# Designing a nanobody against a DUF3060 protein

The target is a DUF3060 domain-containing protein from Mycobacteriaceae.

Target sequence: MVTAPAAHAIYGDTHIVGQGIRQTVDCNDATLYVLGSQNIINVVGSCWAITVQGSSNTIIADTVVNDITVYGIDQTVFFHNGEPALIDRGRELGMANRLQRVPA

Starting nanobody, numbered sequentially along the chain: QVQLVESGGGLVQAGGSLRLSCVVSGSISSNYEAGWYRQAPGKQRELVAAISDDGQTGYVDSVKGRFTISKDNAKKTVYLQMNSLKPEDTADYFCNLLDFARRDYFVWGQGTQVTVSS

Nothing here is measured in a lab: structures and outcomes alike are computed predictions.

## Round 1: Y105R

How does Y105R alter the interaction with the target? Predicted binding is essentially unchanged. The model cannot place the nanobody reliably with either residue in CDR3, so the starting design remains the running best.

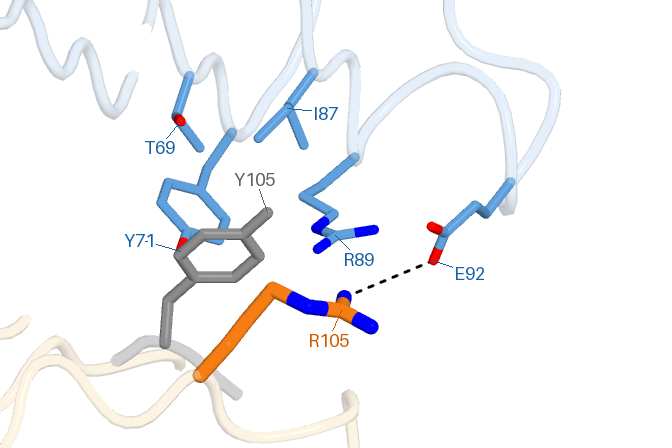
Y105R near target Tyr71, Arg89 and Glu92, with the old side chain gray, the new one orange and target residues blue. Only one of the repeated predictions is pictured each time, with dashes for its possible hydrogen bonds; a bond that most other predictions lack is treated as absent in the text.

## Round 2: E33N, G58V, D104R

If these substitutions were the only differences from the running best, would binding remain the same? No, it is predicted to increase greatly, and all three carry forward.

The nanobody now has a defined position. In CDR1, Asn33 hydrogen-bonds to target Gln53 and rests against target Leu35. In CDR2, Val58 covers target Val17, Gly18 and Gln19, supplying nonpolar surface that glycine lacks. In CDR3, Arg104 grazes target Tyr71. Any of the three could contribute.

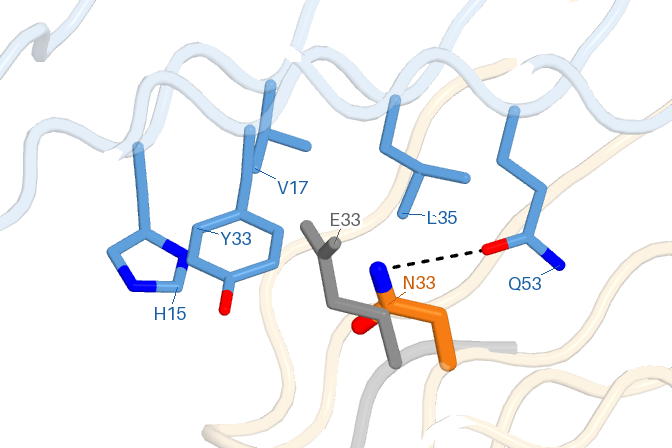
E33N beside target Leu35 and Gln53.

## Round 3: F100V

Does binding drop in the F100V variant? No, the prediction holds steady, and Phe100 stays. Both side chains lie against target Tyr33, suggesting that this CDR3 contact does not require an aromatic ring.

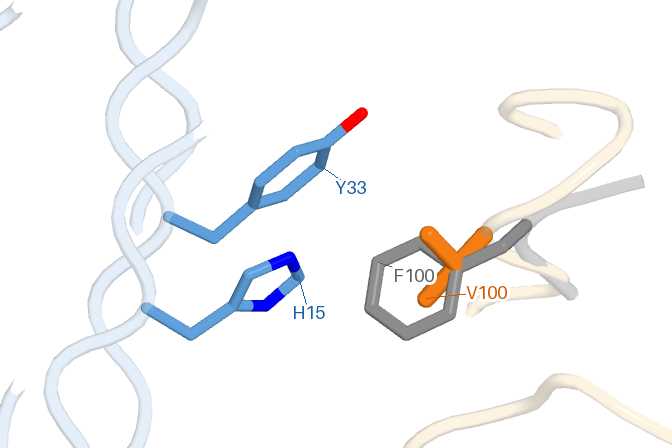
F100V beside target His15 and Tyr33.

## Round 4: N33V, V58L

True or false: N33V with V58L strengthens binding? False; predicted binding gets far weaker, and the pair is dropped.

The nanobody no longer docks convincingly. Valine's side chain cannot reproduce Asn33's hydrogen bond to target Gln53, and leucine may be too long to fit against target residues 17–19.

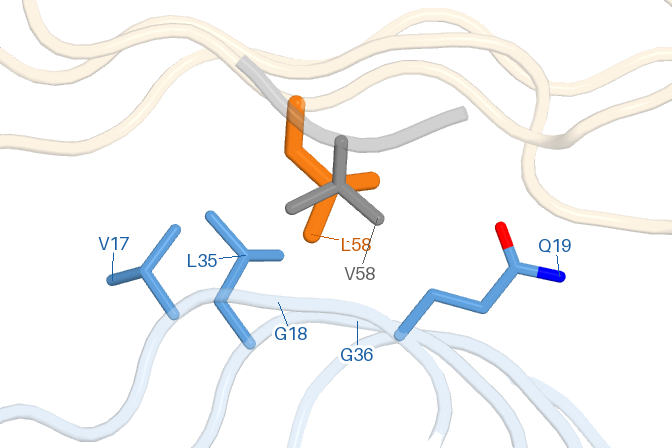
V58L beside target Val17, Gly18 and Gln19.

## Round 5: N33H, A34P, L97F

How do N33H, A34P and L97F alter the interaction? The modelled interaction is greatly diminished, so none is kept.

His33 still meets target Leu35, but its hydrogen bond with target Gln53 now involves the backbone. Phe97 loses leucine's slight contact with that glutamine, and Val58 leaves target Gln19. Binder position 34 stays off the target, though proline could distort the backbone there.

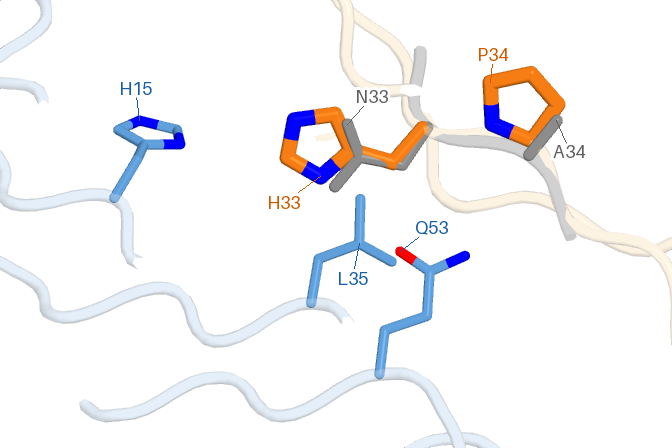
N33H and A34P near target Leu35 and Gln53.

## Round 6: A50V, Y59R, Y105N

With only A50V, Y59R and Y105N added, would binding remain the same? No, it is expected to decrease sharply, and the running best stands.

Binder position 50 still meets target Leu35, and position 59 still grazes target Gln19. Asn105 adds a hydrogen bond to target Tyr71 but loses tyrosine's contact with target Arg89. Framework Leu47 gives up target Gly36, Ser37 and a backbone hydrogen bond to Ser55, losses that may outweigh new packing elsewhere.

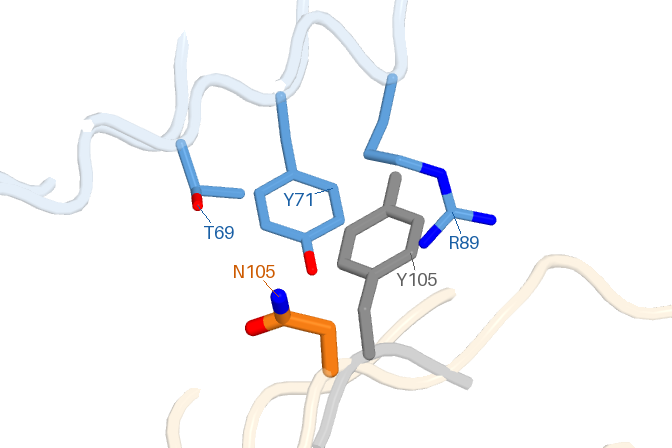
Y105N near target Tyr71 and Arg89, with the old binder laid onto the new pose.

## Round 7: L98A, R103Y, Y105I

Does binding drop with L98A, R103Y and Y105I? No, it is predicted to hold steady, and the running best is unchanged.

Ala98 keeps target Tyr71 but loses target Gln53, Tyr103 loses a faint contact with target Asp67, and Ile105 leaves target Tyr71 and Arg89. The binder's Phe106 takes over those last two contacts, which may compensate.

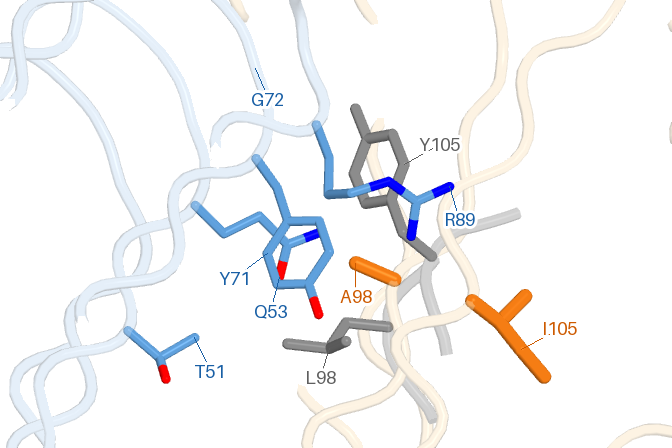
L98A and Y105I near target Gln53, Tyr71 and Arg89.

## Round 8: S52T, F106E

True or false: S52T with F106E strengthens binding? True, predicted binding improves, and this becomes the running best.

Ser52 only skims target Val17 and Leu35, whereas Thr52, with its extra methyl group, settles against that valine. Glu106 lies against target Tyr71, where Phe106 has no lasting contact. The pose also shifts: Arg104 forms a salt bridge with target Asp67, Val58 reaches target Gly36 and Asp61 meets target Gln19, while Asn33 leaves target Leu35 and Tyr105 leaves target Tyr71. The gain may reflect this whole rearrangement.

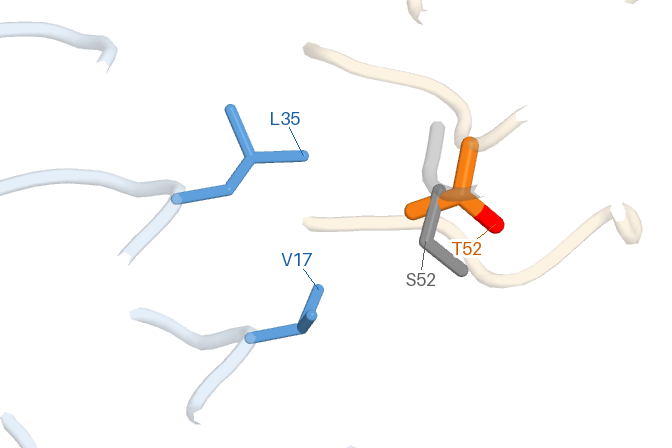
S52T beside target Val17 and Leu35.

## Round 9: N33D, T52G, R104Y

What do N33D, T52G and R104Y do to the interaction? It is diminished in the prediction, so they are set aside.

Asp33 preserves the hydrogen bond to target Gln53, but Gly52 has no side chain to lay against target Val17. Tyr104 trades arginine's contacts with target Asp67, Thr69 and Tyr71 for packing and a hydrogen bond with target Tyr33. The lost packing and more negative charge are both plausible costs.

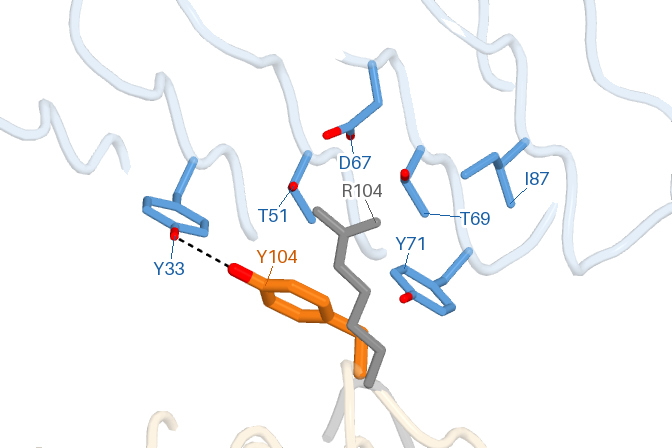
R104Y among target Tyr33, Asp67, Thr69 and Tyr71.

## Round 10: A101G

If A101G were the only difference from the running best, would binding remain the same? No, it is predicted to increase, and Gly101 carries forward.

The contacts do not explain this. Neither residue holds onto the target, and Arg104 even loses its bonds to target Asp67 and Thr69. Glycine may let CDR3 adopt a more comfortable shape.

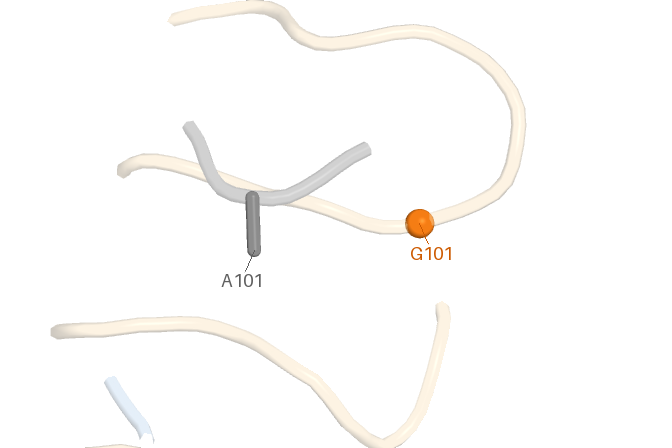
A101G, with the old binder laid onto the new pose and no target residue close enough to draw.

## Round 11: R104F

Does binding drop in the R104F variant? Yes, predicted binding drops, so Arg104 stays.

In the running best, arginine hydrogen-bonds to target Thr51 and lies along target Tyr71. Phenylalanine cannot make that bond and only brushes the ring, suggesting that a long side chain with a polar tip fits better.

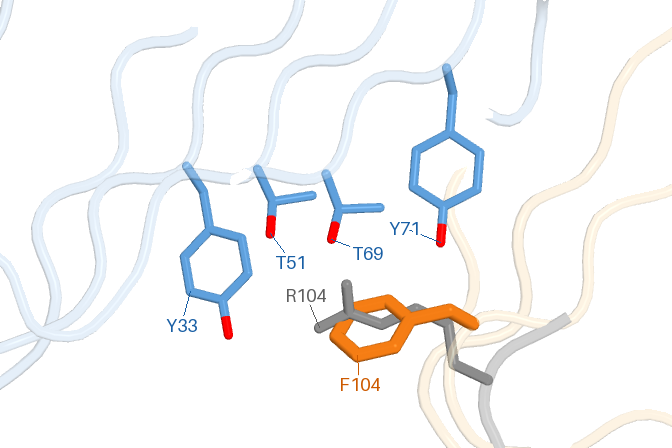
R104F beside target Thr51 and Tyr71.

## Round 12: N96S, L98W

True or false: N96S with L98W strengthens binding? False; computed binding gets much weaker, and neither is kept.

Ser96 loses asparagine's light contact with target Gln53. Leu98 spans target Gln53 and Tyr71, whereas Trp98 meets target Leu35 and Gln53. Its bulky ring may fit poorly here.

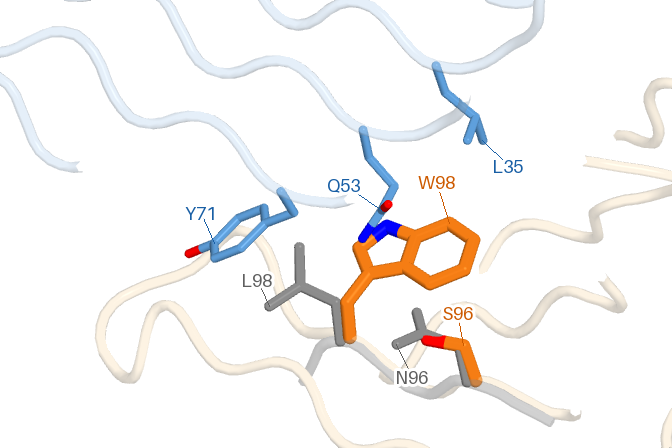
L98W and N96S near target Leu35, Gln53 and Tyr71.

## Round 13: D54E, R104D, E106L

How do D54E, R104D and E106L alter the interaction? The predicted interaction is greatly diminished, and all three are discarded.

Binder position 54 stays off the target. Positions 104 and 106 both let go of target Tyr71, the hydrogen bond to target Thr51 disappears, and the pose shifts. Loosening CDR3 at two points is a likely cause.

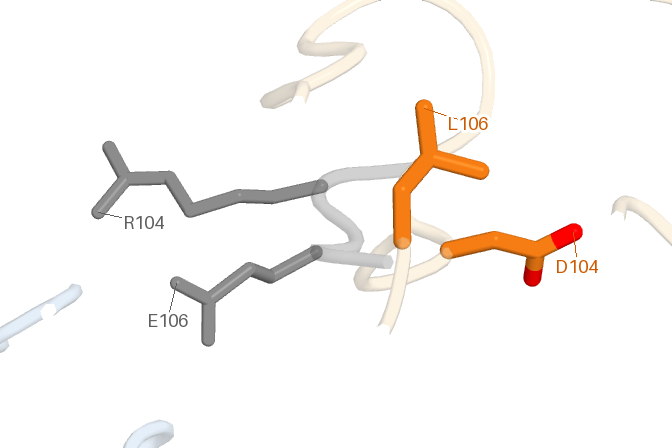
R104D and E106L, with the old binder laid onto the new pose and no target residue close enough to draw.

## Round 14: N33G, D54H

Would binding remain the same with just N33G and D54H? No, it is expected to fall steeply, so the running best stands.

Gly33 loses the hydrogen bond to target Gln53, while His54, like aspartate, makes no stable contact. The nanobody shifts and Leu98 exchanges target Tyr71 for target Leu35. New hydrogen bonds from binder Asp99 to target Gln53 and Tyr71 apparently fail to compensate.

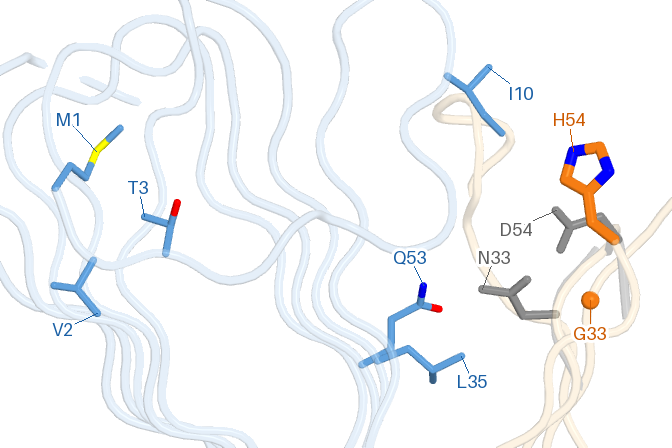
N33G and D54H with target Ile10, Leu35 and Gln53.

## Round 15: D53S, D54G, E106L

Does binding drop with D53S, D54G and E106L? Yes, it drops in the prediction, and the set is not kept.

Neither CDR2 position engages the target before or after. Leu106 loses glutamate's contact with target Tyr71, although Tyr105 picks that ring up. Among other rearrangements, framework Arg45, Leu47 and Asp61 lose target Met95, Gly54 and Gln19, respectively, which may add to the cost.

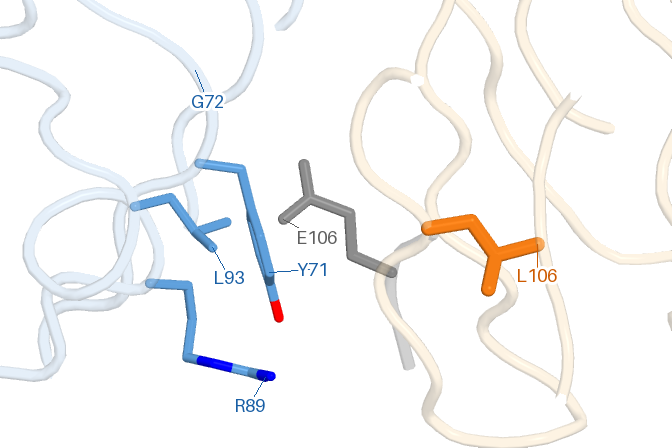
E106L near target Tyr71 and Arg89.

## Round 16: N33Y, D54E, E106D

True or false: N33Y, D54E and E106D strengthen binding? False; modelled binding gets weaker, and none carries forward.

Asp106 keeps target Tyr71 and adds a salt bridge to target Arg89, while Glu54 stays clear. Tyr33 presses against target Leu35 and Gln53 but moves its hydrogen bond to target His15. Val58 and Asp61 both lose target Gln19, perhaps outweighing the new bonds.

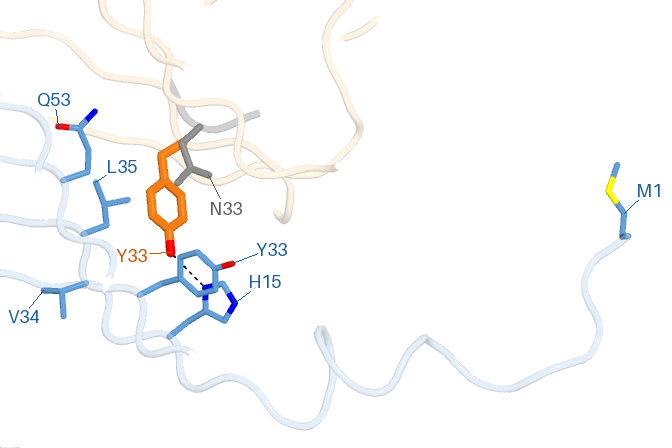
N33Y among target His15, Leu35 and Gln53.

## Round 17: E106L

How does E106L alone alter the interaction? The predicted interaction is greatly diminished, so Glu106 stays.

Leucine again loses target Tyr71, and Arg45 loses target Met95, even as Tyr105 gains target Tyr71, Gly72 and Arg89. An acidic side chain may suit the neighborhood of that target arginine. The contacts do not clearly explain why the loss is milder in round 15.

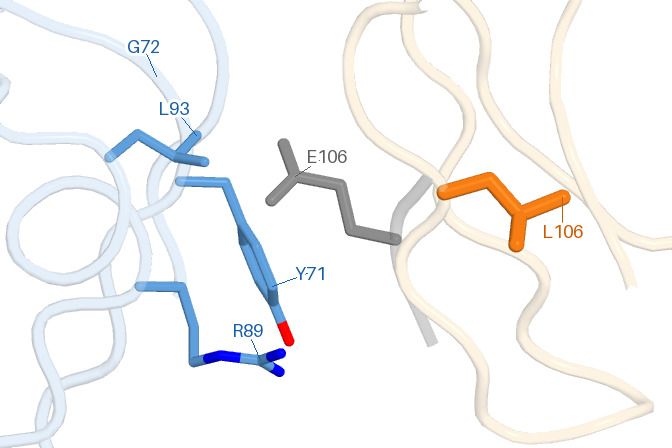
E106L near target Tyr71, Gly72 and Arg89.

## What this target wants from a binder

The overall best comes from round 10. It carries E33N, S52T, G58V, A101G, D104R and F106E, and is predicted to bind far better than the start, with a confidently modelled interface.

Final sequence: QVQLVESGGGLVQAGGSLRLSCVVSGSISSNYNAGWYRQAPGKQRELVAAITDDGQTVYVDSVKGRFTISKDNAKKTVYLQMNSLKPEDTADYFCNLLDFGRRRYEVWGQGTQVTVSS

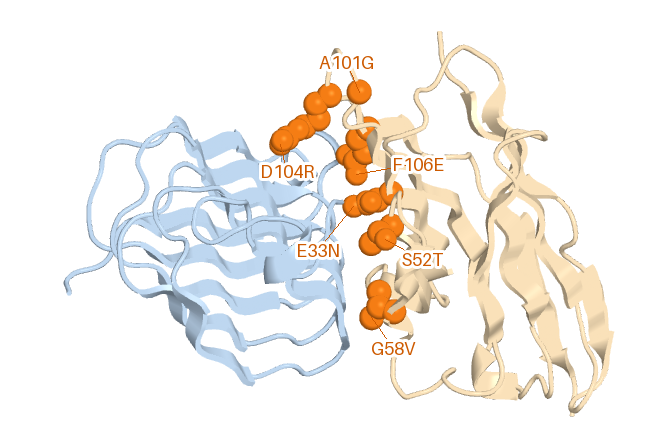
The final complex, with the target pale blue, the binder pale orange and side chains that differ from the start as orange spheres.

Around target Tyr71, the predictions favor arginine at binder position 104 and glutamate at 106, with glycine at 101 in the same loop. Single substitutions support all three. Leu98 also meets that ring, while binder position 100 accepts phenylalanine or valine against target Tyr33.

Evidence from combined substitutions favors compact, branched Thr52 and Val58 along target residues 17–19, and a small, neutral hydrogen-bonding Asn33 facing target Gln53. The unchanged framework carries contacts too: Tyr37 and Leu47 around target Gly54, and Arg45 and Trp108 at target Met95.

The predictions argue against phenylalanine at binder position 104 and leucine at 106 and, less certainly, against replacing Asn33 or adding bulk at 58 or 98.